Interviewer: What is the target, and where does the binder sit on it?

Designer: It is a DUF1330 domain-containing protein from Pseudomonadota. The binder, an antibody Fv, lies against a helical surface that mixes hydrophobic and charged side chains. Every structure and outcome here is computed, and none is confirmed by experiment.

Interviewer: The target sequence is: MKGYLVLDFSITDFNVFKEYIEKIPQFIHQHGGKYIVQGVVPETMEGDWSPERLVILEFPSPEKAKAFLKDPDAQPLFAIRHDSTKSQLILLKDATRALQYYRDQPVT

The starting design is: VH: QVQLVQSGAEVKKPGASVKVSCKAFGYTFTSDVMHWVRQAPGQGLEWVGWIYPEAGVSNYAQKFQGRVTMTRDTSISTAYMELSRLRSDDTAVYYCARKQLMIFGLDIWGQGTMVTVSS VL: DIQMTQSPSSVSASVGDRVTIACRASESIDNYLNWYQQRPGKAPQLLIYAADNLQSGVPSRFSGSGSGTDFTLTINSLQPEDFATYYCQQEYALPFTFGGGTKLEIK

A model of the two together, with the target as the first chain:
Amino acid sequence: MKGYLVLDFSITDFNVFKEYIEKIPQFIHQHGGKYIVQGVVPETMEGDWSPERLVILEFPSPEKAKAFLKDPDAQPLFAIRHDSTKSQLILLKDATRALQYYRDQPVT
Amino acid sequence: QVQLVQSGAEVKKPGASVKVSCKAFGYTFTSDVMHWVRQAPGQGLEWVGWIYPEAGVSNYAQKFQGRVTMTRDTSISTAYMELSRLRSDDTAVYYCARKQLMIFGLDIWGQGTMVTVSS
Amino acid sequence: DIQMTQSPSSVSASVGDRVTIACRASESIDNYLNWYQQRPGKAPQLLIYAADNLQSGVPSRFSGSGSGTDFTLTINSLQPEDFATYYCQQEYALPFTFGGGTKLEIK
Repeated sequence: MKGYLVLDFSITDFNVFKEYIEKIPQFIHQHGGKYIVQGVVPETMEGDWSPERLVILEFPSPEKAKAFLKDPDAQPLFAIRHDSTKSQLILLKDATRALQYYRDQPVT
Repeated sequence: QVQLVQSGAEVKKPGASVKVSCKAFGYTFTSDVMHWVRQAPGQGLEWVGWIYPEAGVSNYAQKFQGRVTMTRDTSISTAYMELSRLRSDDTAVYYCARKQLMIFGLDIWGQGTMVTVSS
Repeated sequence: DIQMTQSPSSVSASVGDRVTIACRASESIDNYLNWYQQRPGKAPQLLIYAADNLQSGVPSRFSGSGSGTDFTLTINSLQPEDFATYYCQQEYALPFTFGGGTKLEIK
């Protein structure tokens, strides 16, 4: 079961953020992750969600994605991202299972 | 020679603050994380927090949040830990220790700074 | 927080003896376990990293083993300079946490 991290962000200080971009890929790779979407500007097709940039990372499991987020050596880089962006981060665990759950129950 | 040299022993009264320095030699100070670890007399080791000198970002153990501040001066390769509102159970030796990114272990330690808090 | 439990808390041994020290984590930490040696009045020194790798300059009589939750430090043929306190430490997650220590004393 794959795990996906979705990062919605806008850069507030590019010179500071640059270090995050340069160094974070080695941590992603160390935990078996890869970029699916690498900081692109999405187009809003419906609704009010209008992220400035989006990253999607795929990990071999949700546990690997969580291990990446907990990695003590990555914490300074996450702090750099927090200081240099406005960002929100979510974890998706097997979107197919979530969809199948809704088929069995009414959506409210 | 890679080493960390800390400031000298301090005696403080309860309610005061202390600022301990840790000067780095023989490596690129800004490239590695500096951790702070303390040891009360006759006790084990307790993690206080870290600072990443490149960006000046830091994080603290929950019990010290609001009382500890970690800073650095990159021009003199020196990290600082300031602990405020001291109480007697803050009496300990305070160590700085280097952590290299992607490499295991706190591989270089300062000699320690004894901080005594007594009435 | 990940709790690290060391045993025994102290051990008496003679020069030339073989000693083992145990460390248990409250949850799996893979191989993210380090060992430190602290001689009286001195700072800790990194001895073993990532469960079983000797730090540069550490004598081959020291060895580490284990993964997951259970780890062991072994000292073969104790020397006078080995009488110290030994700490395990996990670096799987922040906050870093240490075992309570094992004091190795001369018999």

What holds them together at the outset?

Designer: Numbering runs sequentially along each chain, and binder residues are always marked heavy or light. Heavy Trp50, Tyr52, Ala55 and Val57 cover a patch around target Pro76 and Ile80. Heavy Lys99 forms a salt bridge with target Asp73, while light Leu94 and Phe96 rest against target Pro72.

Interviewer: What does heavy Met102Lys do?

Designer: Predicted binding is much stronger. In CDR-H3, the methionine lies against target Phe27 and Gln30, with a backbone hydrogen bond to Asp73. Lysine keeps that bond, runs along target Gln26 and Phe27, and hydrogen-bonds to Gln30. Heavy Val57 also gains contact with target Pro76. A long carbon chain with a charged tip plausibly suits an aromatic ring flanked by glutamines. This mutant becomes the best design so far.

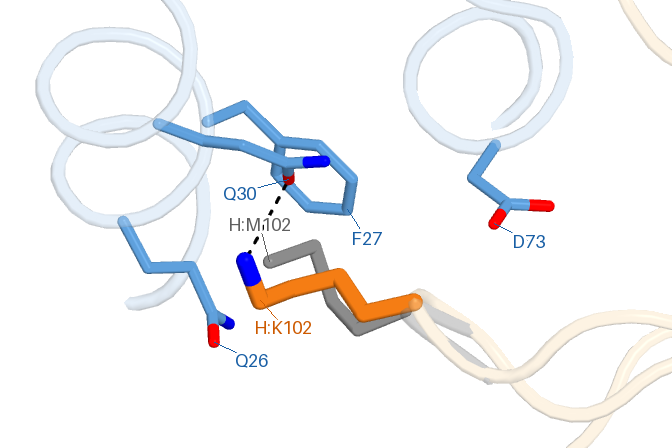
Heavy Met102Lys is shown with target Gln26, Phe27, Gln30 and Asp73, with the old side chain gray, the new one orange and target residues blue. Dashes in these pictures mark polar contacts in a single prediction; only those that persist from model to model count as bonds in the text.

Interviewer: How about heavy Ser31Asp with light Leu94Tyr?

Designer: That mutant ranks far lower than the best design so far. Heavy position 31 has no lasting target contact in either form. At light 94, in CDR-L3, tyrosine meets target Pro72 and Gln75 just as leucine does. Heavy Val57 loses target Pro76, but the contacts hardly explain so large a drop. Neither edit is kept.

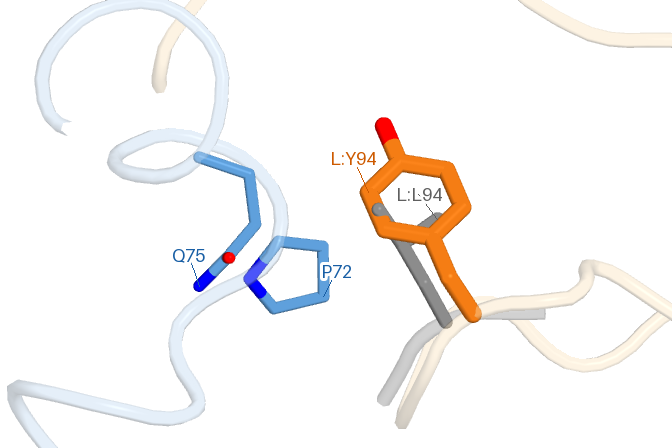
Light Leu94Tyr appears beside target Pro72 and Gln75.

Interviewer: And heavy Val57Leu?

Designer: Computed binding is about the same. Both side chains touch target Ala79 and Ile80 from CDR-H2, and the longer leucine trades Pro76 for Asp83. Either seems to supply the hydrophobic cover this patch favors. Valine stays.

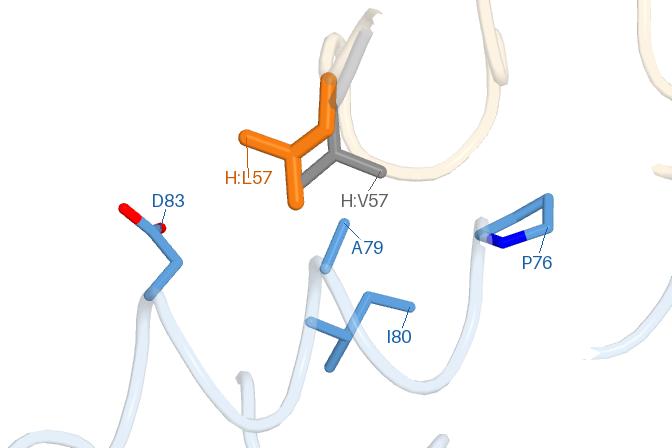
Heavy Val57Leu is drawn with target Pro76, Ala79, Ile80 and Asp83.

Interviewer: What comes of heavy Leu101Phe plus light Ala93Glu?

Designer: Computed binding goes up, and both edits carry forward. The leucine touches target Asp73, whereas phenylalanine also reaches Pro76, and aromatic rings often sit well against proline. The alanine only grazes target Lys70 and Pro72, whereas glutamate forms a salt bridge with Lys70. Either edit could be responsible. The gain comes even though heavy Lys102 loses its hydrogen bond to target Gln30 and heavy Glu54 stops resting on target Glu19.

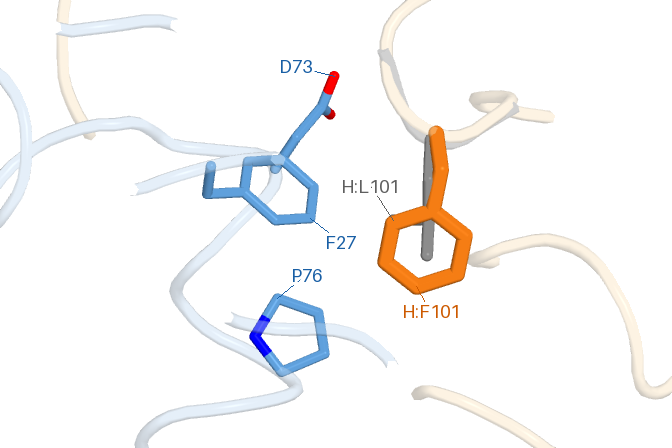
Heavy Leu101Phe is shown among target Phe27, Asp73 and Pro76.

Interviewer: How does heavy Val57Pro fare with light Glu91Ala?

Designer: It is expected to be a much weaker binder, so both are dropped. Proline keeps target Ala79 but loses Ile80. Alanine removes a negative charge near target Asp73 and only brushes Pro72. Contacts change elsewhere too: heavy Val33 gains target Pro76, heavy Phe101 swaps target Asp73 for Leu77, and heavy Lys102 leaves target Gln26 and Phe27. The lost packing may outweigh any relief of charge repulsion, though the two edits cannot be separated.

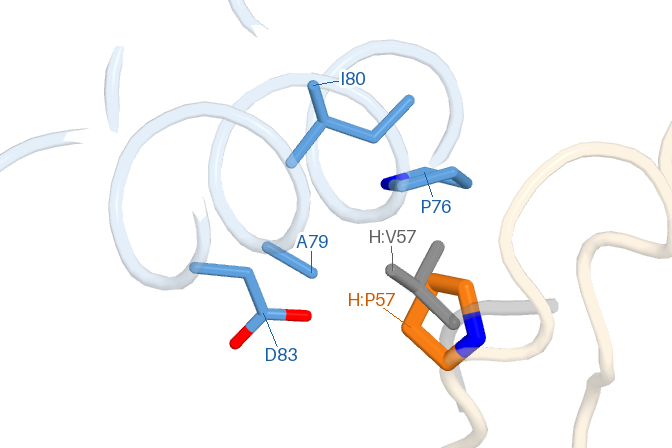
Heavy Val57Pro appears with target Pro76, Ala79, Ile80 and Asp83.

Interviewer: What about light Glu93Trp alone?

Designer: Predicted binding is weaker. Tryptophan lies against target Lys70 but cannot form glutamate's salt bridge, and the return of the hydrogen bond from heavy Lys102 to target Gln30 does not compensate. The cost may come from the ring's bulk, the lost charge or both. Glutamate remains.

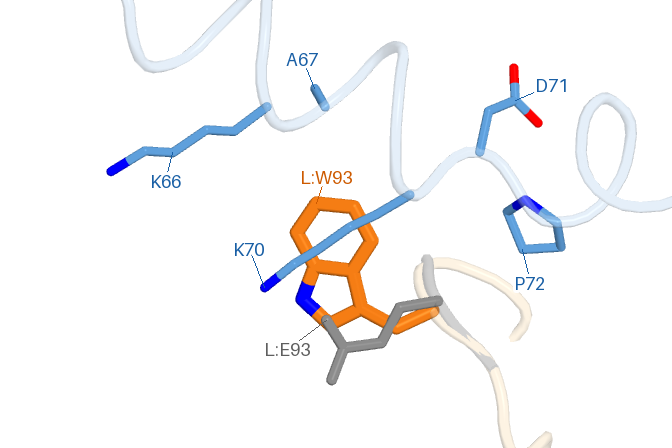
Light Glu93Trp is drawn near target Lys66, Ala67, Lys70, Asp71 and Pro72.

Interviewer: And heavy Phe101His?

Designer: Computed binding goes down sharply. Histidine touches target Phe27 instead of Asp73 and Pro76, while heavy Lys102 regains its bond to target Gln30 and loses Gln26. The smaller, more polar ring seems a poor substitute against the proline, so phenylalanine is retained.

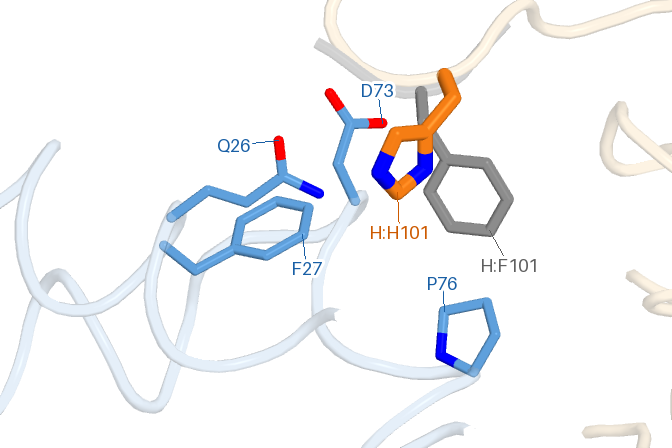
Heavy Phe101His is shown with target Gln26, Phe27, Asp73 and Pro76.

Interviewer: What happens with light Glu93Asp and light Leu94Trp together?

Designer: The mutant ranks far lower and is set aside. Aspartate, one carbon shorter than glutamate, loses the salt bridge to target Lys70. Tryptophan keeps leucine's contact with target Pro72 but not Gln75. New heavy-chain contacts with target Glu19, Lys23 and Pro76 do not rescue it, nor does light Glu91 moving clear of target Asp73. Both mutants with an aromatic at light 94 fare badly, which suggests limited room, although neither isolates that edit.

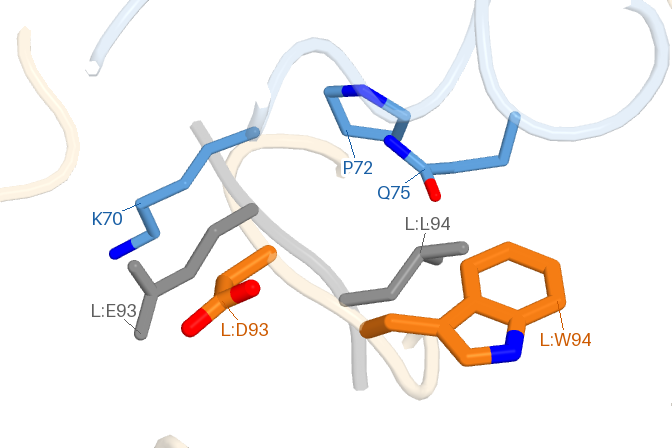
Light Leu94Trp and Glu93Asp appear beside target Lys70, Pro72 and Gln75.

Interviewer: How about heavy Lys99Arg with light Tyr92His?

Designer: Predicted binding is much weaker, and neither is kept. Arginine preserves the salt bridge to target Asp73, and histidine, like tyrosine, only skims target Lys70 and Pro72. Light Glu91 even ends up away from the like charge of target Asp73. The contacts do not explain this result.

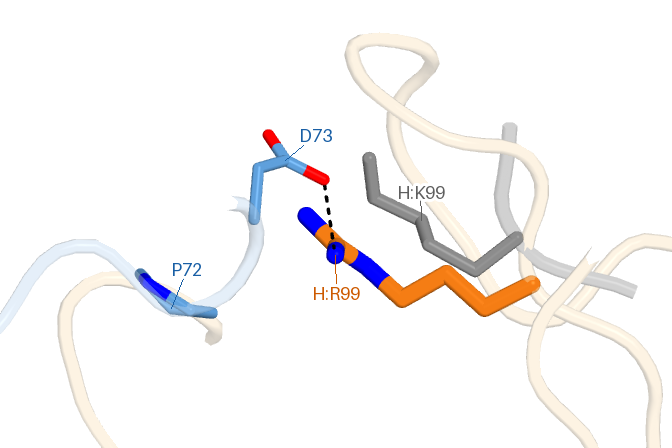
Heavy Lys99Arg is drawn with target Pro72 and Asp73.

Interviewer: What does heavy Ile103Trp do?

Designer: Computed binding goes down a long way. Either side chain makes only glancing contact with target Asp73, so the interface offers no clear cause. Perhaps the large ring disturbs the shape of CDR-H3. Isoleucine stays.

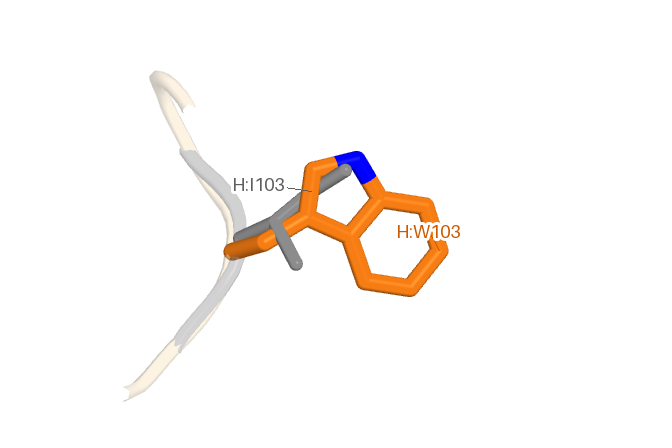
Heavy Ile103Trp is shown with no target residue near enough to draw.

Interviewer: And heavy Glu54Lys with light Tyr32Lys?

Designer: This mutant ranks higher and becomes the best design so far. At heavy 54, glutamate puts a negative charge near target Glu19. Lysine rests against that residue instead, though it now sits near the positive target Lys23. Light 32 has only faint contact with target His31 before and after. Relief of repulsion between the glutamates is a plausible reason, but the credit belongs to the pair of edits.

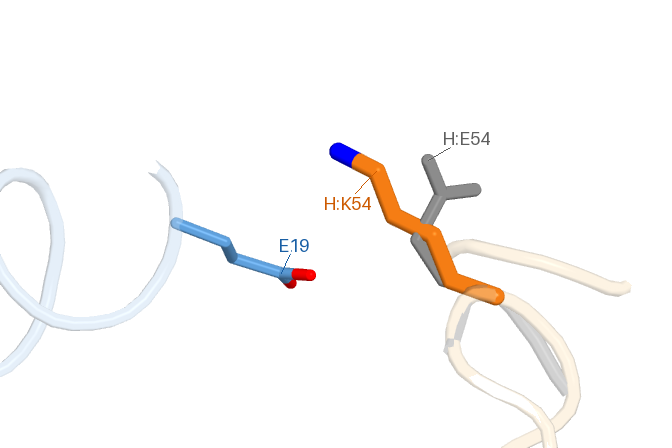
Heavy Glu54Lys appears next to target Glu19.

Interviewer: What about light Tyr92Trp?

Designer: Predicted binding is essentially unchanged. In the best design so far, the tyrosine leans on target Lys70, while tryptophan only brushes Lys70 and Pro72. That contact seems to contribute little. Tyrosine is retained.

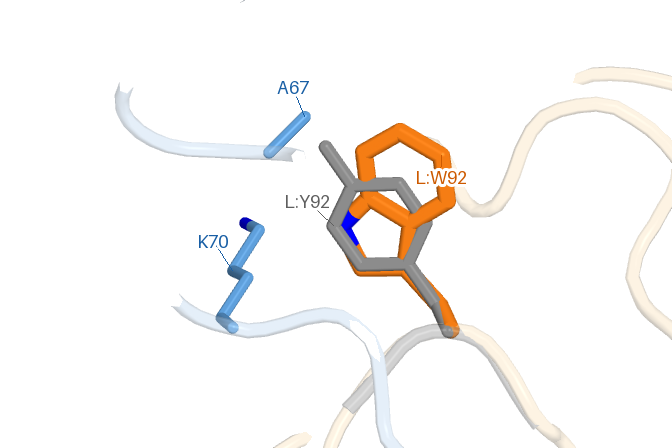
Light Tyr92Trp is drawn beside target Ala67 and Lys70.

Interviewer: How does heavy Val57Asp do with light Glu91Met?

Designer: It is expected to be a far weaker binder and is not carried forward. Aspartate keeps target Ala79, loses Ile80 and brings a negative charge near Asp83. Methionine removes the like charge by target Asp73 but makes little contact. The binder shifts, and heavy Tyr52 loses its packing against target Glu19 and its hydrogen bond to Lys23. An acid probably suits this hydrophobic patch poorly. Still, both mutants replacing light Glu91 fall steeply, so that residue may matter despite its charge.

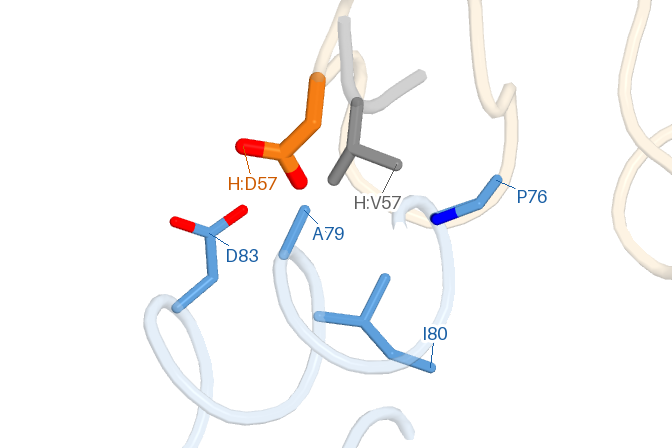
Heavy Val57Asp is shown with target Pro76, Ala79, Ile80 and Asp83.

Interviewer: What comes of heavy Gln100Tyr plus light Phe96Tyr?

Designer: The pair ranks much lower and is dropped. Heavy 100 loses its marginal contact with target Asp73, while light 96 meets target Pro72 with either ring. Nearby, heavy Phe101 comes off target Asp73 and Pro76, and heavy Lys102 off target Gln26. One or both edits may unsettle CDR-H3.

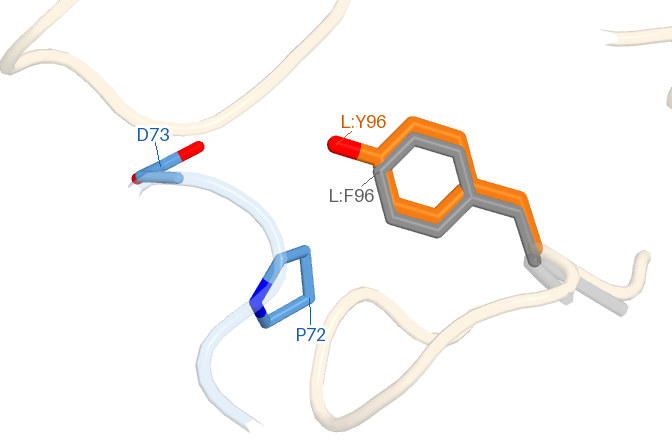
Light Phe96Tyr appears with target Pro72 and Asp73.

Interviewer: And heavy Tyr52Asn?

Designer: Predicted binding is far weaker. From CDR-H2, tyrosine hydrogen-bonds to target Glu19 and Lys23 and lies against Glu19, Pro76 and Ile80. Asparagine keeps only Pro76. Heavy Phe101 also leaves target Asp73 and Pro76 for Phe27, and new contacts from heavy Trp50 and Val57 do not make up the difference. Asparagine appears too short to link the hydrophobic patch with the charged pair, so tyrosine stays.

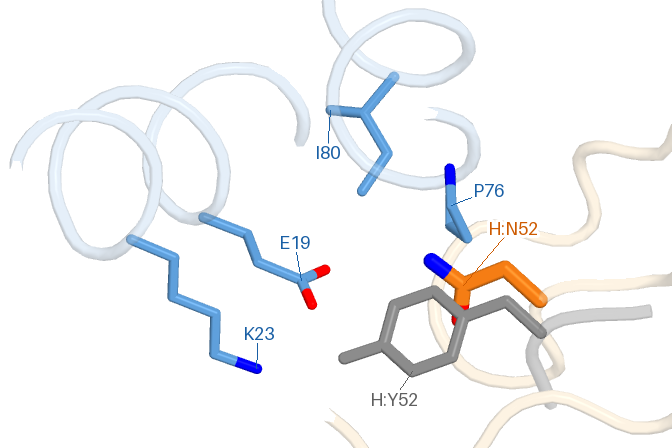
Heavy Tyr52Asn is drawn among target Glu19, Lys23, Pro76 and Ile80.

Interviewer: What happens when heavy Val57Leu is combined with light Glu93Ser?

Designer: It ranks about level with the best design so far, and neither edit is adopted. Leucine keeps target Ala79 and Ile80 and adds Asp83, while serine gives up the salt bridge to target Lys70. Since leucine alone makes little difference in an earlier design, the bridge may be dispensable. Tryptophan's cost at light 93 could then owe more to bulk than to lost charge.

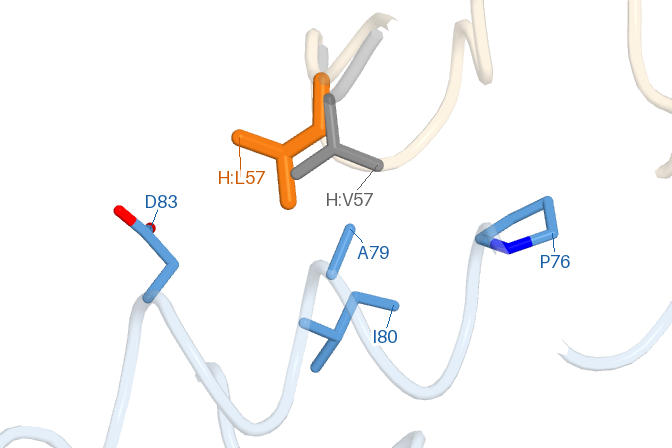
Heavy Val57Leu is shown beside target Pro76, Ala79, Ile80 and Asp83.

Interviewer: How about light Asn31Phe?

Designer: Computed binding holds steady. Neither side chain at this CDR-L1 position has a persistent target contact, so the ring apparently has nothing to engage. Asparagine remains.

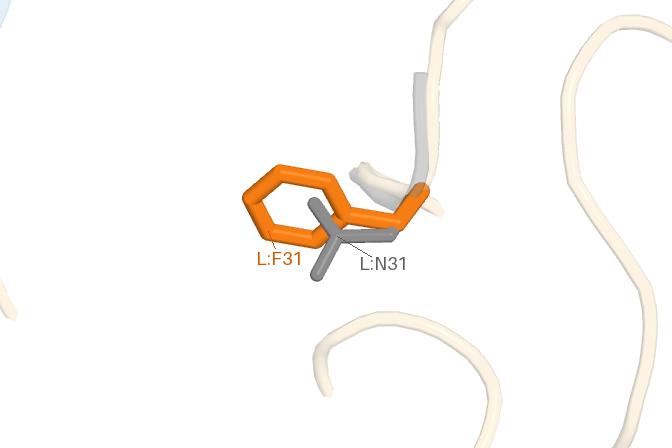
Light Asn31Phe appears with no target residue within drawing range.

Interviewer: Which design is best overall?

Designer: The one carrying heavy Glu54Lys, Leu101Phe and Met102Lys with light Tyr32Lys and Ala93Glu. Its predicted binding is much stronger than the starting design's, and its interface is modelled with confidence.

Its sequence is: VH: QVQLVQSGAEVKKPGASVKVSCKAFGYTFTSDVMHWVRQAPGQGLEWVGWIYPKAGVSNYAQKFQGRVTMTRDTSISTAYMELSRLRSDDTAVYYCARKQFKIFGLDIWGQGTMVTVSS VL: DIQMTQSPSSVSASVGDRVTIACRASESIDNKLNWYQQRPGKAPQLLIYAADNLQSGVPSRFSGSGSGTDFTLTINSLQPEDFATYYCQQEYELPFTFGGGTKLEIK

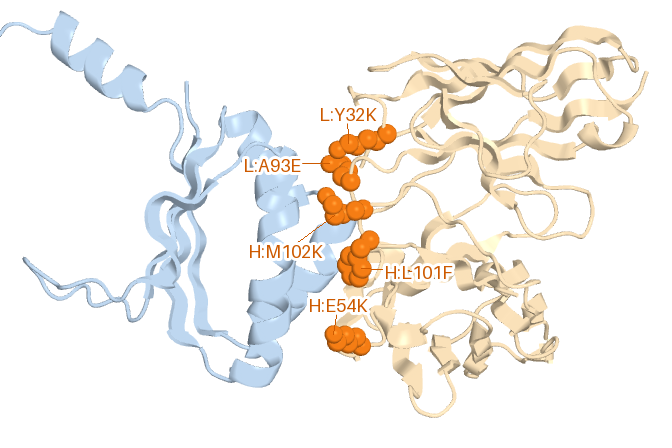
The whole final complex is shown with the target pale blue, the binder pale orange and the side chains that differ from the start as orange spheres.

Interviewer: So what does this target want from a binder?

Designer: The predictions most clearly favor tyrosine at heavy 52, linking target Glu19 and Lys23 to Pro76 and Ile80; phenylalanine at heavy 101, against target Asp73 and Pro76; and lysine at heavy 102, along target Gln26, Phe27 and Gln30. Around them, the favored design has heavy Trp50 on target Gln75 and Pro76, heavy Lys99 paired with target Asp73, and light Leu94 and Phe96 on target Pro72. Heavy 57 takes valine or leucine. On the less certain evidence of paired edits, the predictions favor lysines at heavy 54 and light 32, and accept glutamate or serine at light 93.

They disfavor asparagine at heavy 52, histidine at heavy 101, and tryptophan at heavy 103 or light 93. Paired edits also cast doubt on proline or aspartate at heavy 57, aromatics at light 94, replacing light Glu91, and even conservative changes at heavy 99 and light 96.